A nanobody against a PilZ protein, one mutation at a time

Our starting design was a nanobody, modelled with its CDR3 loop lying across the strands of a type IV pilus assembly PilZ protein from Sphaerotilaceae.

The target sequence: MSTGPLAQGSIDNRREPRYTVNWPARLDLGNGQLVEVKVRDISESGLGLRCERPLPEHARLKITVGVPDLHDPTRLQAVPGTVKLVFVVMSGHEWRLGAQWAELGEPARQLLKQWITKLRFG

The starting nanobody: QVQLQESGGGLVQAGGSLRLSCAASGRIFSISYFGWYRQAPGKERELVATIYADGSTNYADSVRGRFTIARDNAKNTVYLQMNSLNPEDTAVYYCNAIRFSARLNRSIDYWGQGTQVTVSS

Structure prediction before any mutation:
Amino acid sequence: MSTGPLAQGSIDNRREPRYTVNWPARLDLGNGQLVEVKVRDISESGLGLRCERPLPEHARLKITVGVPDLHDPTRLQAVPGTVKLVFVVMSGHEWRLGAQWAELGEPARQLLKQWITKLRFG
Amino acid sequence: QVQLQESGGGLVQAGGSLRLSCAASGRIFSISYFGWYRQAPGKERELVATIYADGSTNYADSVRGRFTIARDNAKNTVYLQMNSLNPEDTAVYYCNAIRFSARLNRSIDYWGQGTQVTVSS
């Protein structure tokens, strides 16, 4: 167990900046079962998700994220993509899922980049 | 707030074709995707096909290559073209739509009442 600071000079791409959000989303388990999840953070490469049930690590799942419109946040846009779950851990009363984009359309990528910019400076 | 109405079901001989329609009305601007599900007597409801807002689709293995889902955004209608039907496709087919609600911070499902498809041998 280590609590020390990160070593200087190491490159850690999995530590890209993450930005807190609270967006609804749906995972498709591939068997016709859709599971409600929450997106609690976003980054250039992925999503932090919260869920009431465990899901298999390394699963490749279709996701649709309700992303607020940049000009009217009371309207959510449906942003589909495919993620790979890279970790699944219990945290308190919920499961935390680390997800990386496996497929994401260019318009969706640009929308998420704009949100990251807004959250970084806003 | 969204109403879904299926049509196009009926009785068809094995090997035949049907096209199901699902018309959406109400607060349709916010619908994020459509799906078709089916339920045979004594069985659990199962996914048949999904079409997402970007036009991408997903199919159950049992129907892949035989069924095609399509969306007409001008009419807010989704279709399921079913070819090469066999008796195991007999079921009530339900249309499903999902919208995201910012106020509730969650997705909302809407379901139609279903349309019966019966495939005779």

Computation supplied every structure here and every verdict on binding; nothing was measured. Residues are numbered sequentially along each chain, without an antibody numbering scheme.

Within CDR3, Phe100 rested on a patch formed by the target's Pro24, Ala25, Thr64, Val65, Gly66, Leu76 and Ala78, while Ala102 lay against Thr74 and Leu76. The target's Arg26 met the binder's Ile98, Ser107 and Asp109. Ser107 also hydrogen-bonded to the target's Glu36, and Asn105 made a backbone hydrogen bond with its Lys38.

In CDR2, Tyr52, Asp54 and Ser56 covered the target's Asp28, Lys62 and Pro80. Tyr33 in CDR1 leaned on the target's Leu34, and the framework's Leu47 on its Gly32. This design was the current lead as we began.

The first round tried D109N, in CDR3. The variant's predicted grip on the target was far looser than before. Asp109 had formed a salt bridge with the target's Arg26, and with asparagine there the complex could not be modelled with confidence. Asparagine has nearly the same shape but no charge, which suggested that the charge was what mattered.

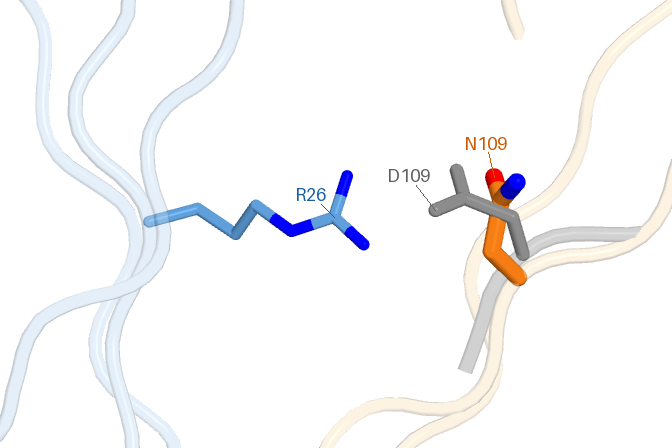
D109N laid onto the earlier pose beside the target's Arg26, with the old side chain in gray, the new one in orange and target residues in blue. Dashes in these pictures mark polar contacts in a single prediction; the text goes by what most predictions agree on, which may be fewer bonds.

Next came S101Y, also in CDR3. Once it was in the sequence, predicted affinity was much lower. Ser101 had only grazed the target's Leu76, and the tyrosine did no more. The pose shifted, however: Phe100 came away from the target's Ala25, and Ser107 lost its packing on Arg26 and its side-chain hydrogen bond to Glu36. The bulky ring probably disturbed the loop without earning a contact in return.

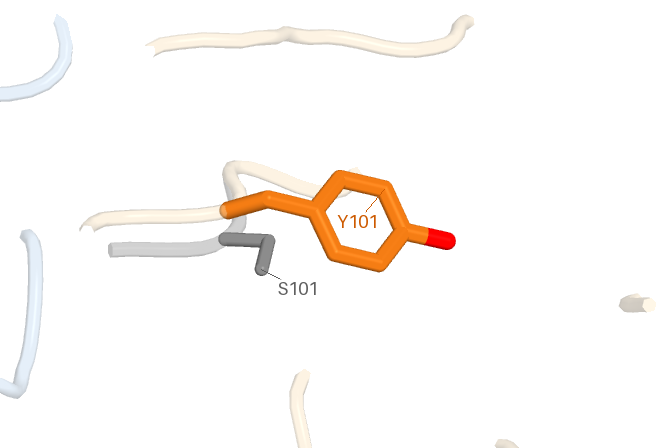
S101Y in close-up, with no target residue near enough to be drawn.

One position back along the loop, we had F100E. This variant appeared, by prediction, to bind far less strongly than the current lead. The phenylalanine had spanned the patch from the target's Pro24 to Ala78, whereas glutamate gave no reliable pose. Burying a carboxylate on a largely nonpolar surface is costly, and losing the ring probably hurt as well.

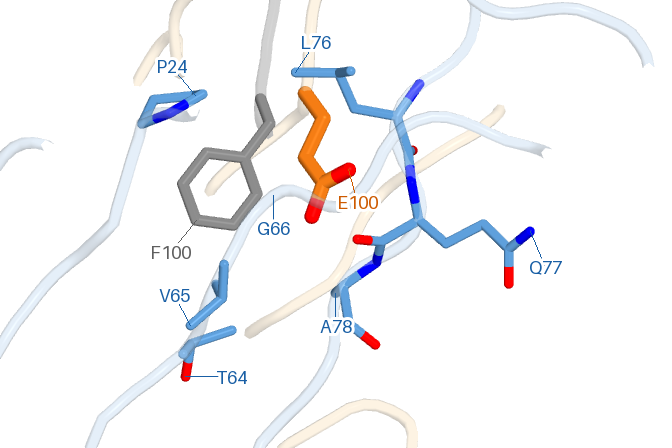
F100E laid onto the earlier pose, among target residues including Pro24, Val65, Gly66 and Leu76.

The following round brought A102Y, in CDR3. Its modelled hold on the target was tighter than before. Alanine had touched the target's Thr74 and Leu76; tyrosine kept both and reached Pro73 too. Aromatic rings pack well against proline, and this target loop seemed to have room for a larger side chain. The variant became the current lead.

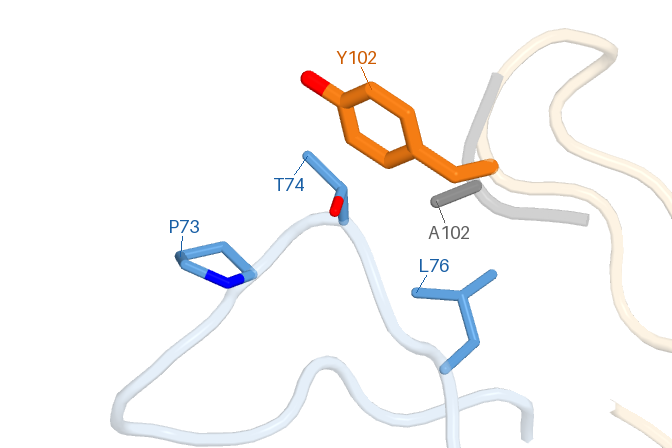
A102Y beside the target's Pro73, Thr74 and Leu76.

On that background came D109K. With it in place, expected affinity fell sharply. Where aspartate had paired with the target's Arg26, lysine left no trustworthy model of the complex. It removed the negative charge, as asparagine had, and presumably added repulsion from the arginine.

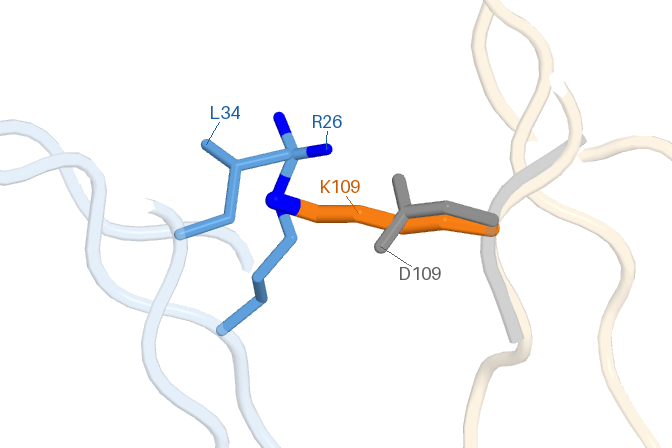
D109K laid onto the earlier pose, near the target's Arg26 and Leu34.

We then moved to CDR2 with Y52W. The prediction was that it bound less strongly than the current lead. In the lead's model, Tyr52 hydrogen-bonded to the target's Thr64, rather than Asp28 as at the start, and packed against Pro80. Tryptophan lay against Lys62 and Thr64 but gave up both the hydrogen bond and the proline. A larger ring, it seemed, did not make up for them.

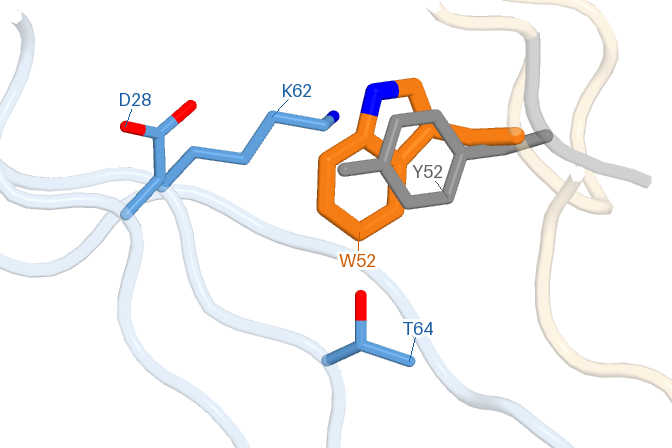
Y52W with the old binder laid onto the new pose, near the target's Asp28, Lys62 and Thr64.

Back in CDR3, the next mutation was F100V. The computed grip was much looser than before. The ring's broad contact around the target's Val65, Gly66 and Leu76 gave way to a complex too uncertain to interpret. Valine is nonpolar but short and branched, so hydrophobicity alone was apparently not enough. The patch probably needed the reach and flat face of phenylalanine.

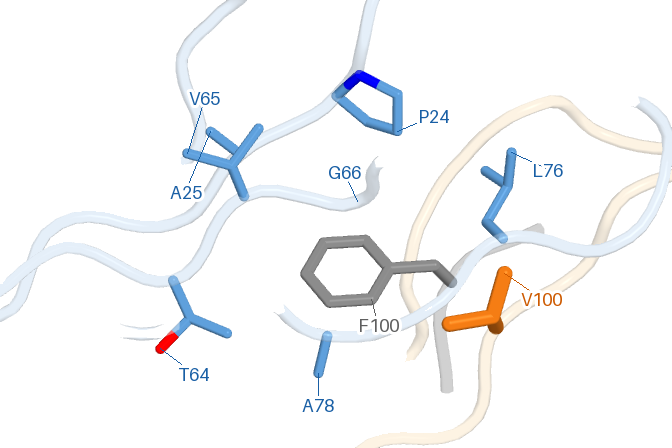
F100V laid onto the earlier pose, facing target residues including Pro24, Thr64, Val65, Leu76 and Ala78.

Then came N105Y, further along CDR3. Once it was introduced, predicted affinity was far lower. In the current lead, Asn105 hydrogen-bonded to the target's Asn22, besides making its backbone bond with Lys38. Tyrosine preserved the backbone bond but lost the one to Asn22. A compact amide probably suited this polar spot in a way that a long ring could not.

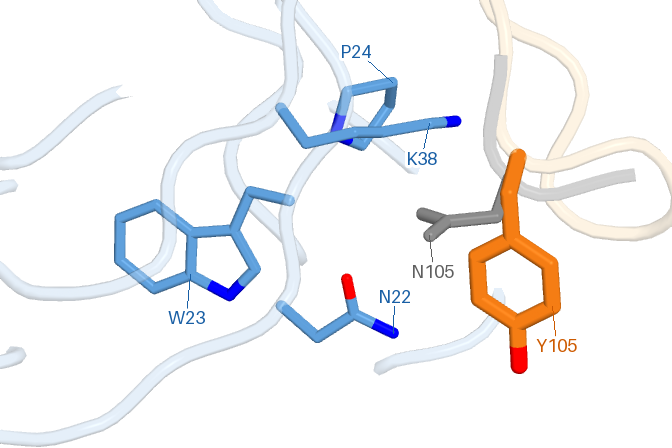
N105Y beside the target's Asn22, Trp23, Pro24 and Lys38.

The next round tested F100Y. In the calculations, this variant seemed to bind much less strongly than the current lead. Phenylalanine's packing on the target's patch was again replaced by no dependable pose, although the only addition was a hydroxyl. That group may have lacked space or a hydrogen-bonding partner. Together with glutamate and valine, it pointed to a site selective for both shape and nonpolar character.

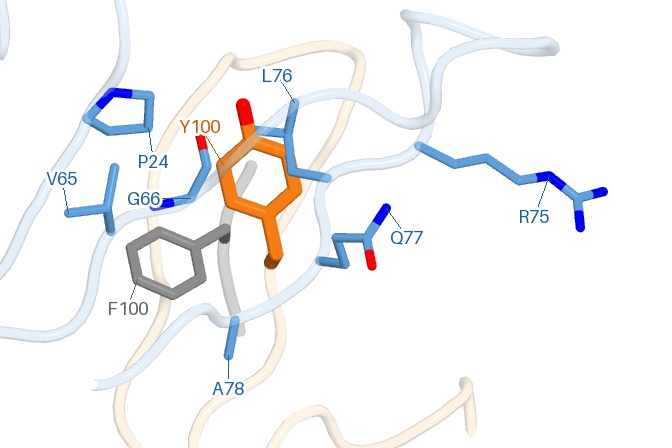
F100Y laid onto the earlier pose, among target residues including Pro24, Val65, Gly66, Leu76 and Ala78.

After that we had D109Y. Its predicted hold was far looser than before. The aspartate's salt bridge to the target's Arg26 was no longer possible, and no convincing pose emerged. Aromatic rings can stack against arginine, but there was no sign that this could stand in for the charge pair.

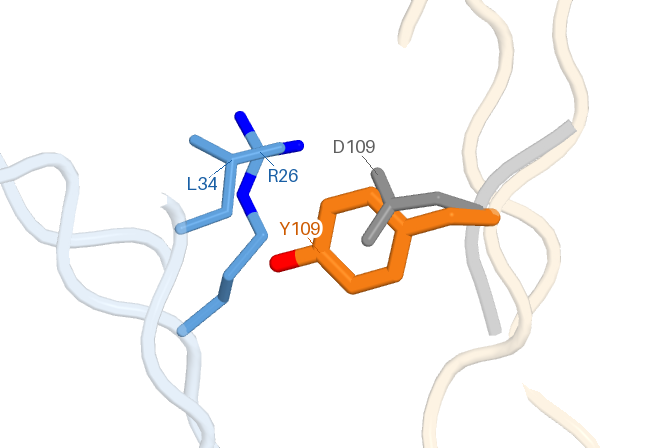
D109Y laid onto the earlier pose, near the target's Arg26 and Leu34.

Near the start of CDR3 came I98Q. With this mutation, computed affinity dropped steeply. Ile98 had packed against the target's Arg26, and the glutamine variant could not be placed with any certainty. Arginine offers a nonpolar stem as well as a charged tip, and a flexible, polar side chain was plausibly a poorer support for it than a branched hydrocarbon.

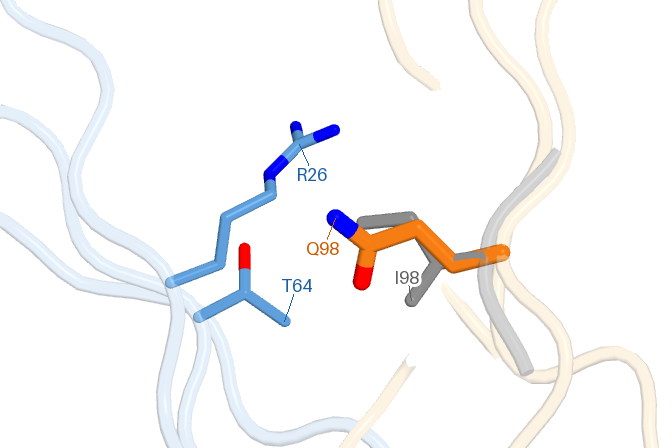
I98Q laid onto the earlier pose, near the target's Arg26 and Thr64.

We returned to CDR2 for Y52E. It appeared, in the model, to bind less strongly than the current lead. Glutamate stayed against the target's Pro80 but lost the tyrosine's hydrogen bond to Thr64. Tryptophan had lost that bond too, so the pairing of ring and hydroxyl may have been what suited this position.

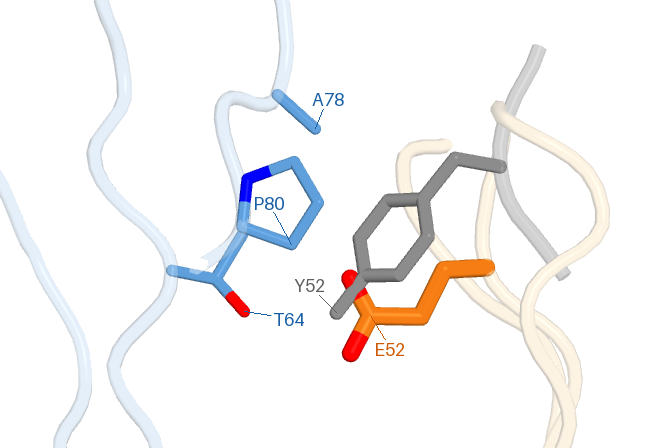
Y52E beside the target's Thr64, Ala78 and Pro80.

The next mutation was I98V, in CDR3. The variant's predicted grip was far tighter than before. Valine packed against the target's Arg26, as isoleucine had. Elsewhere, the framework's Leu47 gained a backbone-to-backbone hydrogen bond with the target's Asn31, while Phe100 lost touch with Ala25.

Unlike glutamine, valine kept the branched, nonpolar character, and being one carbon shorter than isoleucine it may have let the nanobody settle differently. The contacts did not fully explain so large a gain. This variant, still carrying A102Y, became the current lead.

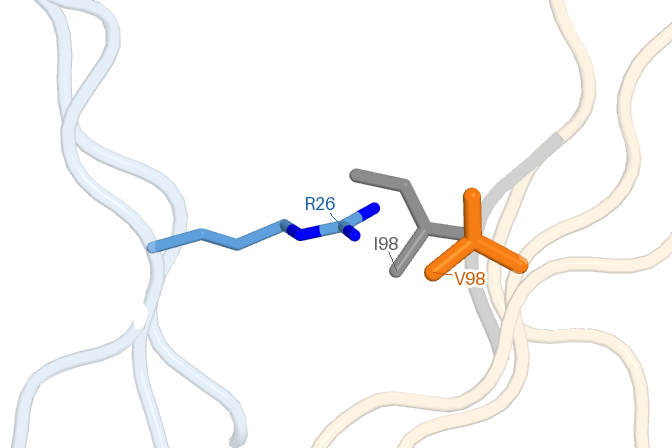
I98V beside the target's Arg26.

In CDR1 we then tried S32Y. Once it was added, expected affinity was much lower. Ser32 had only brushed the target's Leu76 and Ala78, and tyrosine yielded no credible pose. Those target residues were already engaged by Phe100, so a second ring may have crowded the site.

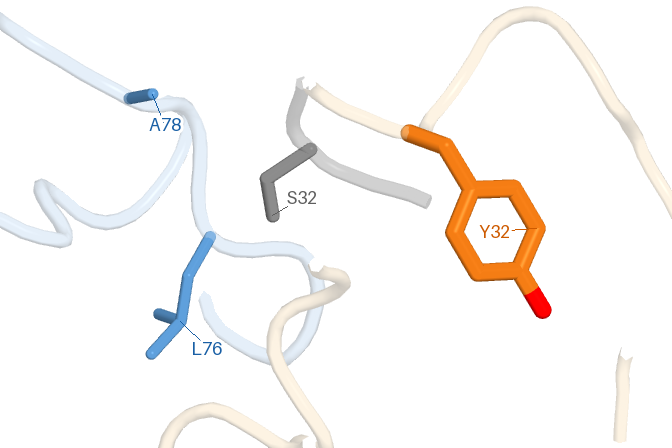
S32Y laid onto the earlier pose, near the target's Leu76 and Ala78.

Another round brought D109H. By prediction, it bound far less strongly than the current lead. Aspartate had still been paired with the target's Arg26, and histidine left the pose unresolved. Like asparagine, lysine and tyrosine, it lacked a negative charge, the simplest explanation for all four results.

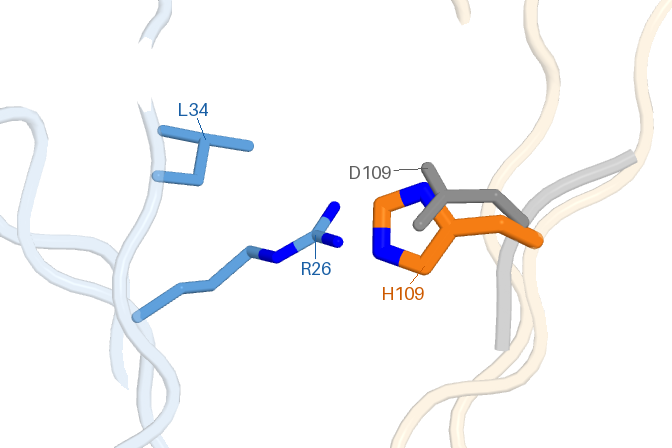
D109H laid onto the earlier pose, near the target's Arg26 and Leu34.

The best design overall was therefore I98V/A102Y, predicted to bind far more strongly than the start, with a confidently modelled interface.

Its sequence: QVQLQESGGGLVQAGGSLRLSCAASGRIFSISYFGWYRQAPGKERELVATIYADGSTNYADSVRGRFTIARDNAKNTVYLQMNSLNPEDTAVYYCNAVRFSYRLNRSIDYWGQGTQVTVSS

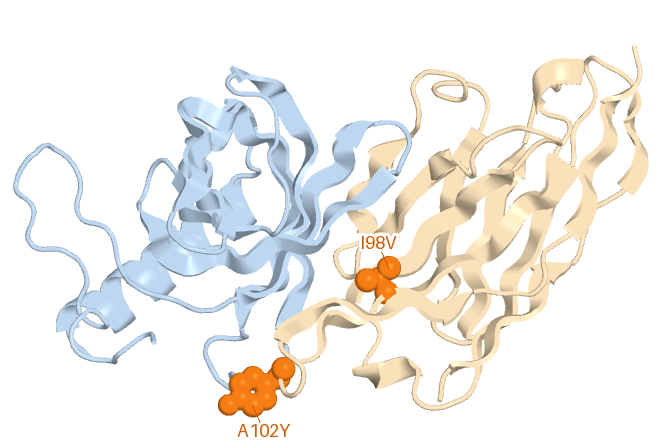
The whole final complex, with the target in pale blue, the binder in pale orange and the side chains changed by I98V/A102Y as orange spheres.

In that model, the target's Arg26 was surrounded by the binder's Tyr33, Val98, Phe100, Ser107 and Asp109. Tyr102 rested on the target's Thr74 and Tyr52 on Ala78 and Pro80, so their earlier contacts with Pro73 and Thr64 had not persisted. Framework residues 45 to 47 lay along the target's Asn31 to Gln33. One possible liability remained untested: the binder's Arg64 sat close to the like-charged Lys62 of the target.

So what did this target want? The predictions favored a binder built around the target's Arg26 and the neighboring nonpolar patch. For the arginine, that meant a negatively charged aspartate at binder position 109 and a small, branched hydrocarbon at 98, preferably valine, with Ser107 hydrogen-bonding alongside. For the patch, it meant phenylalanine at 100. Around that core, they favored tyrosine at 102 against the target's loop, tyrosine at 52 by its Pro80, and asparagine at 105 facing its Asn22.

They argued against removing the charge at 109, making 98 polar, shrinking or adding polarity to the ring at 100, and putting bulky rings at 32, 101 or 105.